# Interface mutations in a minibinder against a hydrogenase maturation protease

The starting design was a three-helix minibinder of 65 residues, modelled against a largely helical surface of a hydrogenase maturation protease from Gammaproteobacteria.

Target sequence: MARRVFCFGNSLHGDDGVGPRIAEELRQLRLPKDIQVMELPHALELTRLLEGCVEAVLVDALCCENGFVGHVSVHGAEAVLQTGMNGRISHEADLRFALQSARAEWGSLPPIKVVTVTIAAIEVFKIGLSPAVEGAIPLAVAKIASLLRLGDSQ

Starting design: SIVEEIIEELFRVLDSMDEEELELVYAVLKRREKRGGLSEENREIVREGIKHIRTLLRRRRRRRQ

All structures and binding effects described here were computed, not measured.

The binder's first two helices laid Leu10, Val13, Leu24, Val25, Val28 and Leu29 across a nonpolar patch formed by target Leu29, Pro138, Leu139, Ala142 and Leu150. Around it, binder Glu9, Arg32 and Arg35 formed salt bridges with target Lys143, Glu134 and Glu25, respectively. In helix 3, binder Asn42 hydrogen-bonded to the backbone of target Pro131. Each trial mutated the current lead, initially this design.

## Trial 1

I6N+E9A+L24A+R32H was predicted to be strongly deleterious. No reliable pose emerged, leaving the new contacts unknown. The mutations removed the binder carboxylate paired with target Lys143, trimmed a leucine resting on target Leu29 and Leu150, and replaced the arginine spanning target Glu134 and Pro138. Any of the four could have contributed.

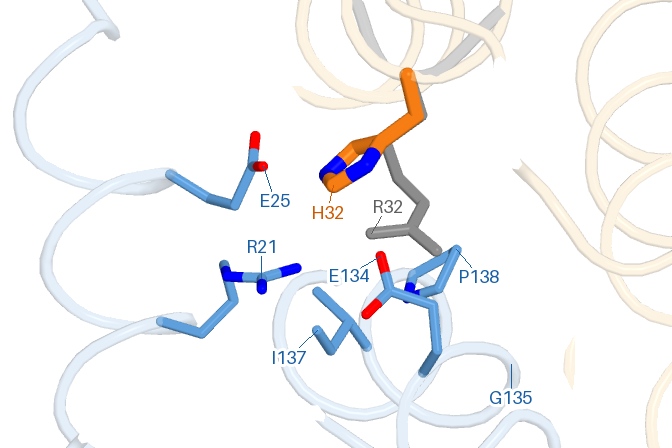
R32H overlaid on the earlier pose, with the old side chain gray, the new one orange, and target residues including Arg21, Glu134 and Pro138 blue. In every panel, a dashed line is a polar contact in that particular model; the text counts only contacts that most of the models share.

## Trial 2

E21R+R32P+S39R was computed to be highly unfavorable, and the binder could not be placed with confidence. Binder Glu21 had rested against target Leu150 and Gly151, while Ser39 only grazed target Pro131. Proline lacks a backbone amide hydrogen and may have distorted helix 2.

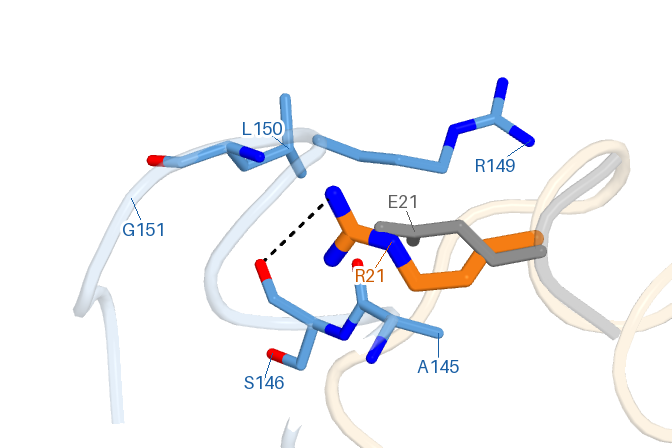
E21R near target Ala145, Arg149, Leu150 and Gly151.

## Trial 3

The pair E20S+E21Y was expected to hurt binding severely. Both glutamates, at the start of binder helix 2, had touched target Gly151. Tyrosine may have been too bulky there, although no dependable pose was available to show this.

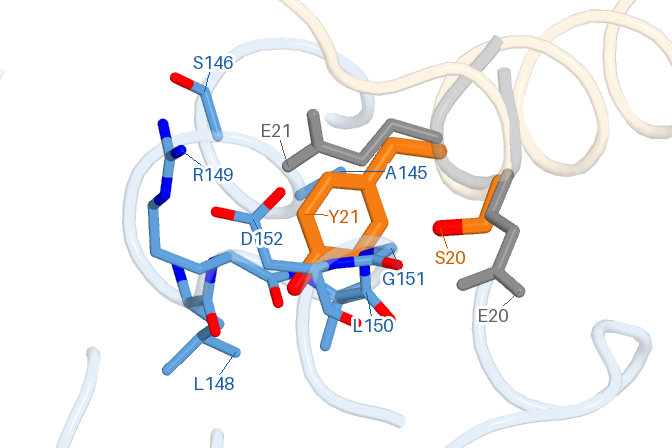
E21Y and E20S overlaid on the earlier pose, near target Ala145, Leu150 and Gly151.

## Trial 4

For I6L+E21L+V28A+I45A, the predicted effect was strongly deleterious, and the binding mode was uncertain. Binder Val28 had packed against target Leu29, and binder Ile45 against target Gly135. Shortening both to alanine plausibly reduced nonpolar contact, though the new leucines may also have mattered.

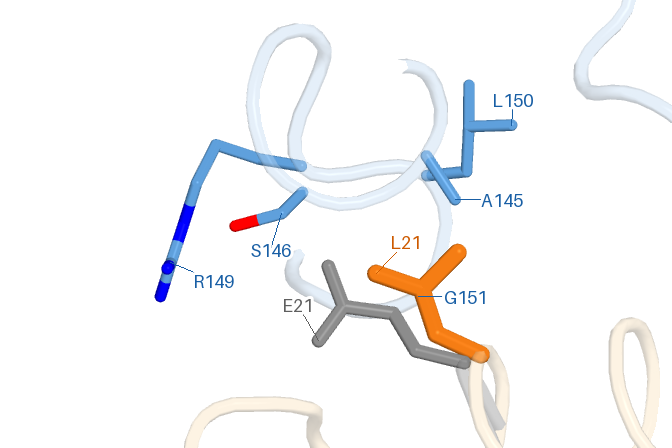
E21L overlaid on the earlier pose, near target Ala145, Leu150 and Gly151.

## Trial 5

S1L+E9D was computed to be unfavorable. Binder position 1 made no lasting contact with either side chain. In helix 1, Asp9 still touched target Leu139 but lost the packing and salt bridge with target Lys143. Aspartate keeps glutamate's charge but is one methylene shorter, suggesting that reach mattered.

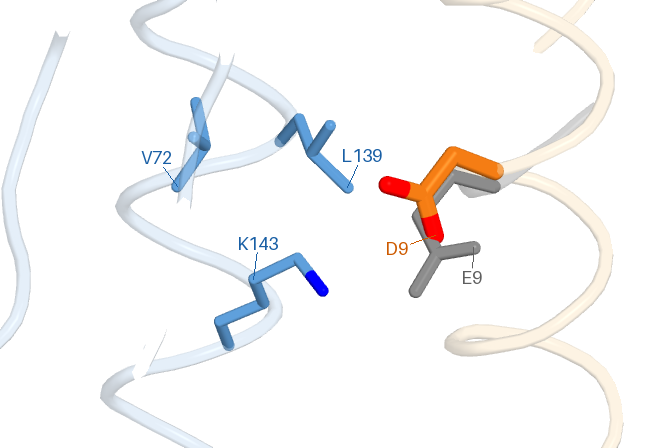
E9D with target Val72, Leu139 and Lys143.

## Trial 6

E20H+R32V was expected to hurt greatly and yielded no trustworthy pose. Binder Glu20 had touched target Gly151, and binder Arg32 had extended to target Glu134 and Pro138. Short, β-branched valine may have offered too little reach while also suiting the helix poorly.

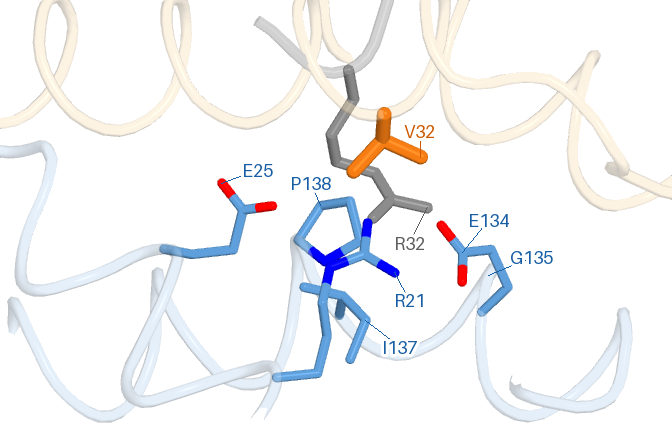
R32V near target Arg21, Glu134 and Pro138.

## Trial 7

D18E+E20R+V28I was predicted to be deleterious. Binder Arg20 gained a salt bridge with target Asp152, whereas Glu18 lost the loop's contacts there. Binder Ile28 exchanged target Leu29 for Glu25, Pro138 and Val141. The pose shifted, separating binder Glu9 from target Leu139 and Lys143, a loss that may have outweighed the new ion pair.

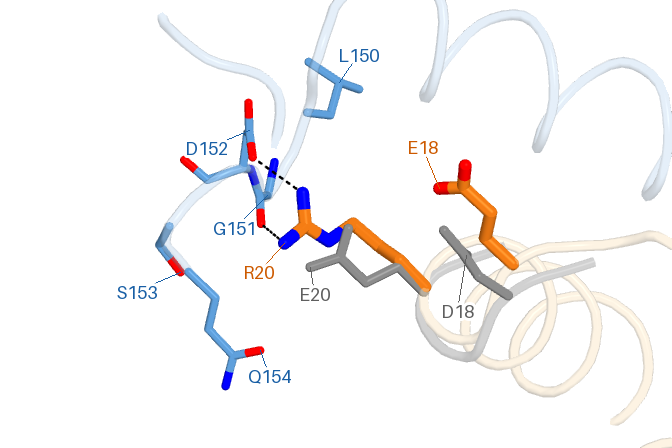
E20R and D18E near target Gly151 and Asp152, with the old binder overlaid on the new pose.

## Trial 8

Together, I6V+L10F+L24V+L29R were computed to be unfavorable. Binder Phe10 spread beyond target Leu139 to Ala132, Gly135 and Ala136, and binder Val6 also met Ala132. In helix 2, Val24 moved to target Val141 and Ala142, while Arg29 added a hydrogen bond to the target Gly135 backbone. The binder shifted, its Glu21 replacing Glu9 as the partner of target Lys143. The new contacts apparently did not compensate for the rearrangement.

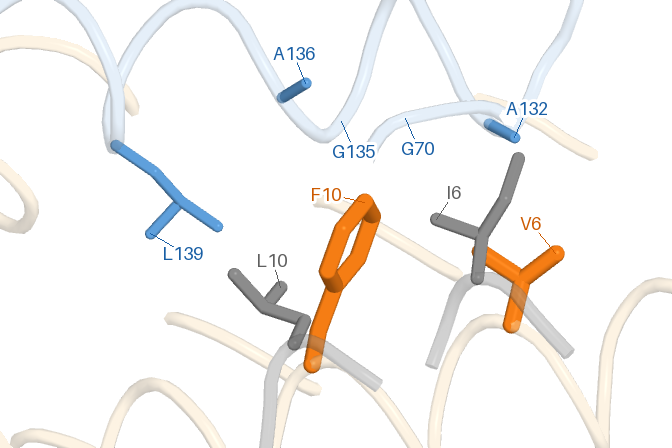
L10F and I6V near target Ala132, Gly135 and Leu139, with the old binder overlaid on the new pose.

## Trial 9

L10M+R35K was predicted to be highly deleterious. Binder Leu10 had lain against target Leu139, and binder Arg35 had paired with target Glu25 near the like-charged target Arg21. Both mutations were conservative, and without a credible pose the contacts did not explain so large an effect.

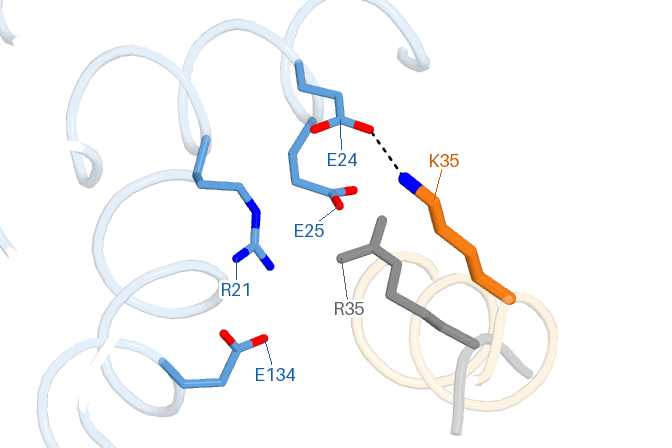
R35K near target Arg21, Glu24, Glu25 and Glu134.

## Trial 10

E5G+L10I+L29A+R35E was expected to hurt substantially, leaving the binder's placement unresolved. The mutations altered side chains resting on target Leu139 and Pro138 and reversed the charge facing target Glu25. Glycine may also have loosened binder helix 1, but these effects could not be separated.

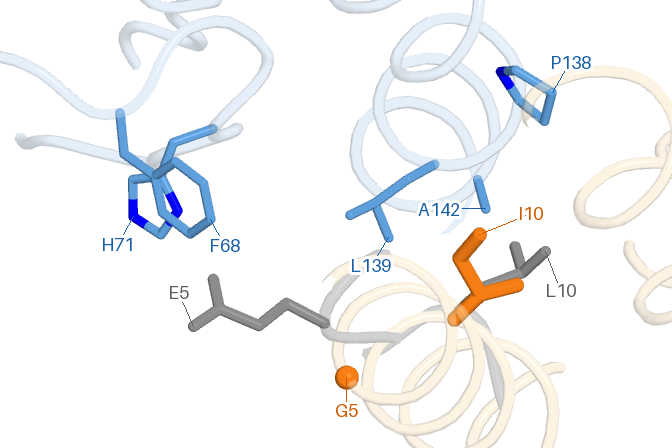
L10I and E5G overlaid on the earlier pose, near target Phe68, Pro138 and Leu139.

## Trial 11

With I2R+N42I, the computed outcome was very unfavorable, and no convincing pose was found. Arginine put a charge where binder Ile2 had packed against target Phe68 and Gly70. Isoleucine removed the side-chain amide of binder Asn42, probably sacrificing its hydrogen bond to target Pro131.

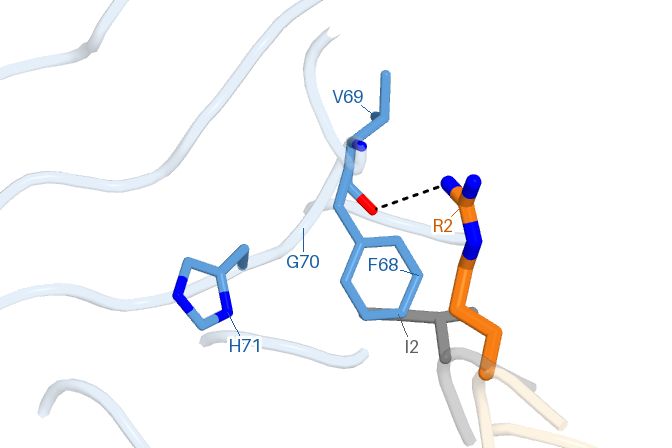
I2R beside target Phe68, Val69, Gly70 and His71.

## Trial 12

V13L+M17V+V25W+V28Y was predicted to be severely deleterious. Binder Val13, Met17 and Val25 had converged on target Ala142, with binder Val28 against target Leu29. Larger replacements for the valines may have overfilled this closely fitting surface, although the complex was too uncertain to confirm it.

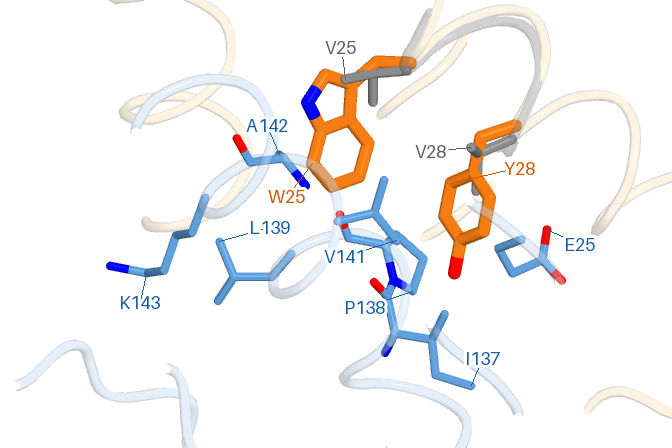
V28Y and V25W overlaid on the earlier pose, near target Glu25, Pro138, Val141 and Ala142.

## Trial 13

E9R+N42R was computed to be strongly unfavorable, with no well-defined pose. Binder Arg9 would be expected to repel target Lys143, the glutamate's former partner. In helix 3, arginine may have been too long to preserve the hydrogen bond to target Pro131.

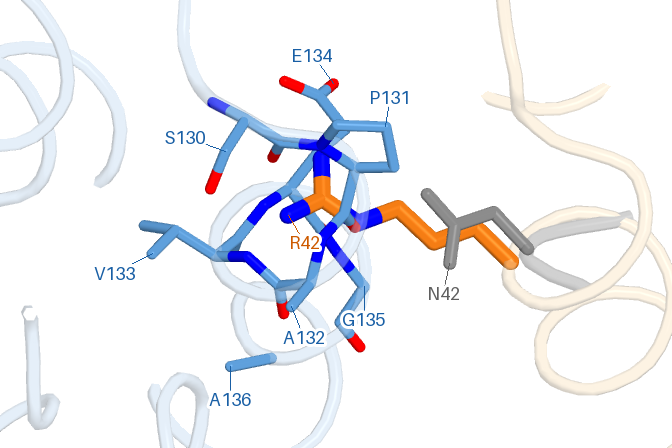
N42R overlaid on the earlier pose, near target Pro131, Glu134 and Gly135.

## Trial 14

E5F+I6M+E21V was expected to hurt. Binder Phe5 and Met6 turned glancing contacts into packing against target Phe68 and Ala136, respectively. Binder Val21 met target Ala145 instead of Leu150 and Gly151, and binder Glu9 no longer packed against target Lys143. The added nonpolar contact seemingly did not offset these losses.

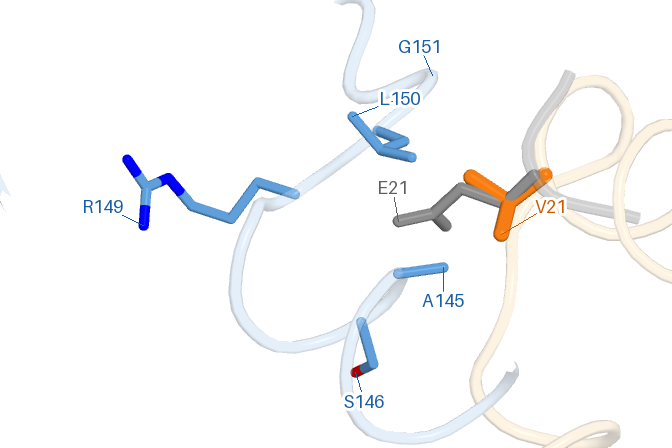
E21V near target Ala145, Leu150 and Gly151.

## Trial 15

The combination L10M+V13S+E20N was predicted to be deleterious. Binder Met10 stayed on target Leu139, binder Ser13 moved there from target Ala142, and binder Asn20 gained a hydrogen bond to the target Gly151 backbone. As in trials 7 and 8, the pose shifted and binder Glu9 lost its salt bridge, a possible shared cause.

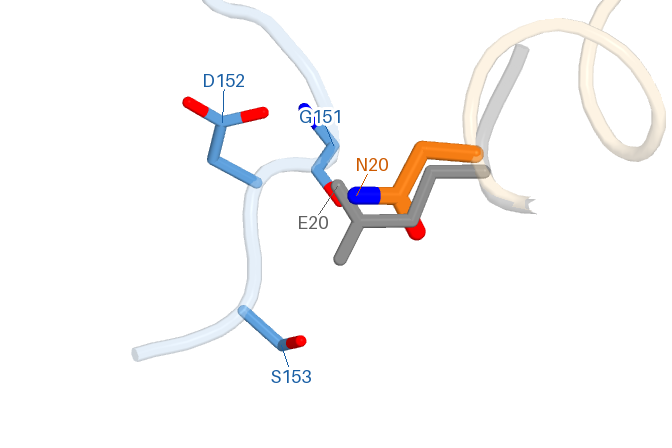
E20N near target Gly151, Asp152 and Ser153, with the old binder overlaid on the new pose.

## Trial 16

E20G+R35K was predicted to be strongly beneficial, and the variant became the current lead. Binder Gly20 only brushed target Gly151, binder Lys35 had no persistent contact, and binder Asp18 lost its packing on target Gly151 and its hydrogen bond to target Asp152.

These losses did not readily explain the gain. Removing a negative charge near target Asp152, or easing repulsion from target Arg21, may have contributed. However, R35K had also appeared in trial 9, and other uncharged replacements at position 20 had occurred in unfavorable variants, so any such benefit depended on context.

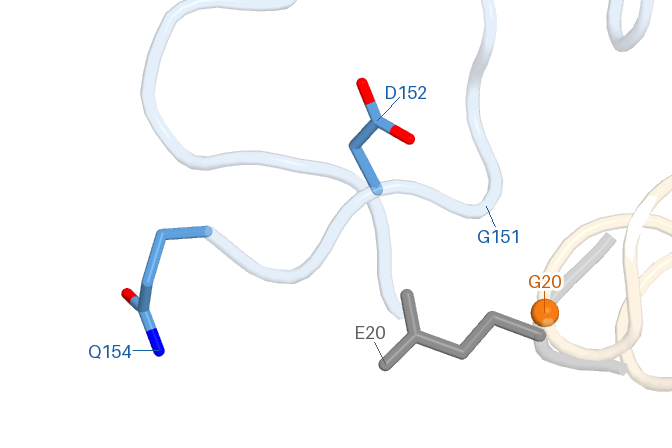
E20G near target Gly151, Asp152 and Gln154.

## Trial 17

E21D+K35M+R61K was computed to be favorable, and all three mutations were carried forward. Binder Glu21 had only skimmed the target in the preceding lead. The shorter Asp21 packed against target Ala145 and Arg149 and hydrogen-bonded to the backbone of target Leu150 and Gly151, while binder Leu24 also reached Gly151. Binder positions 35 and 61 had no stable contacts before or after, so the visible change centered on position 21, although its contribution was not isolated.

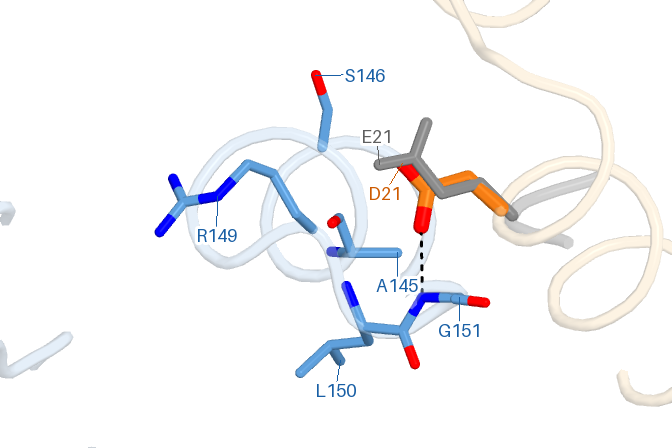
E21D with target Ala145, Arg149, Leu150 and Gly151.

## Trial 18

V13A+R31E+L38F was expected to hurt severely, gave no reliable pose and was not retained. Binder Val13 had packed against target Ala142 and Lys143, and binder Arg31 had formed a salt bridge with target Glu25. Reduced packing and charge repulsion were both plausible costs. Leu38, in a binder loop, had only grazed target Glu134.

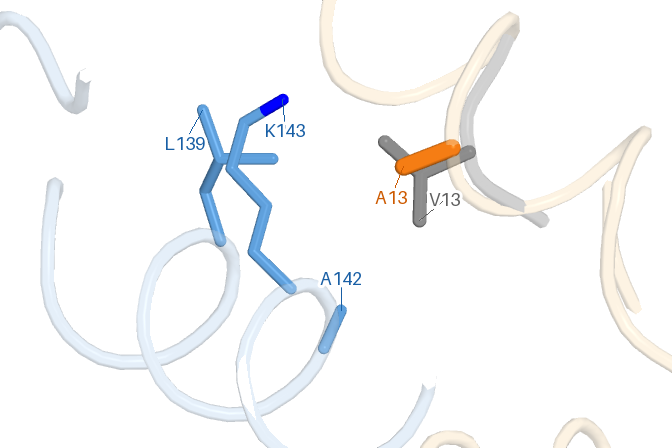
V13A beside target Leu139, Ala142 and Lys143.

## Trial 19

I2P+M17L+D21E+R32M was expected to help, and the set was kept. Binder Pro2 gained contact with target Phe68 from the first turn of helix 1, where proline is generally tolerated. Binder Leu17 retained target Ser146 but left Ala142, and the restored Glu21 touched target Ala145 without the aspartate's hydrogen bonds.

Binder Met32 gave up salt bridges with target Glu25 and Glu134 and a backbone hydrogen bond, but packed against target Ile137 and Pro138 and placed no charge near target Arg21. Binder Leu10 and Val13 also gained packing on target Pro138 and Leu139, respectively. A better nonpolar fit may have outweighed the polar losses, though no single mutation could be credited.

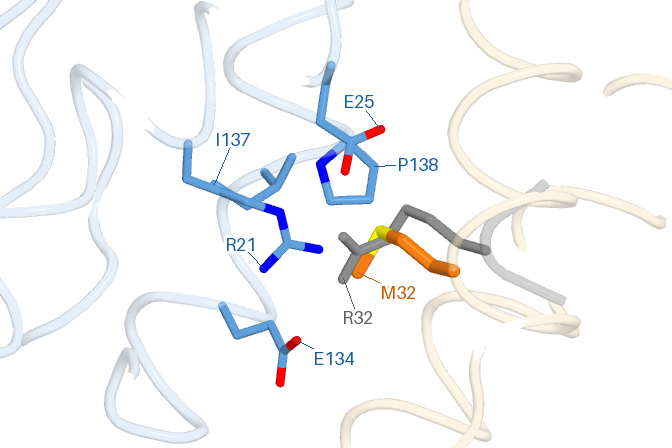
R32M near target Arg21, Glu134, Ile137 and Pro138.

## Final design and target preferences

The best design came from trial 19 and was predicted to bind far better than the start, from which it differed by I2P+M17L+E20G+R32M+R35M+R61K. Its interface was modelled with confidence.

Final design: SPVEEIIEELFRVLDSLDEGELELVYAVLKRMEKMGGLSEENREIVREGIKHIRTLLRRRKRRRQ

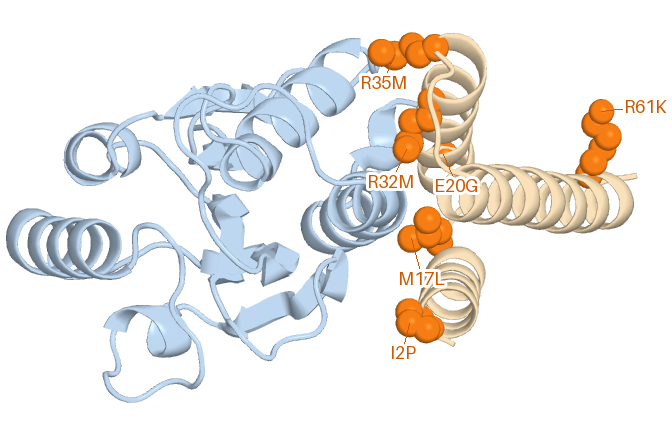
The final complex, with the target pale blue, the binder pale orange and side chains that differ from the start as orange spheres.

The predictions favored medium-sized aliphatic side chains at the center of the interface. Binder Leu10, Val13, Val25 and Leu29 covered target Pro138, Leu139 and Ala142, while binder Leu24 and Val28 covered target Leu29, Val141 and Leu150. At binder position 32, a long, flexible side chain appeared more important than charge, with methionine lying against target Ile137 and Pro138. Binder Pro2, Glu5 and Ile6 gathered around target Phe68.

At the rim, the favored design kept binder Glu9 within reach of target Lys143, binder Arg31 beside target Glu24 and Glu25, and binder Asn42 at the target Pro131 backbone. The better designs had glycine at binder position 20 and either acidic residue at 21, and needed no salt bridge from 35.

Because mutations were always tested in groups, the cautions are inferences. The predictions disfavored placing aromatics in the central patch, trimming its side chains to alanine, putting proline within helix 2, reversing the charge at binder position 9 or 31, and gaining local contacts at the expense of the salt bridge to target Lys143.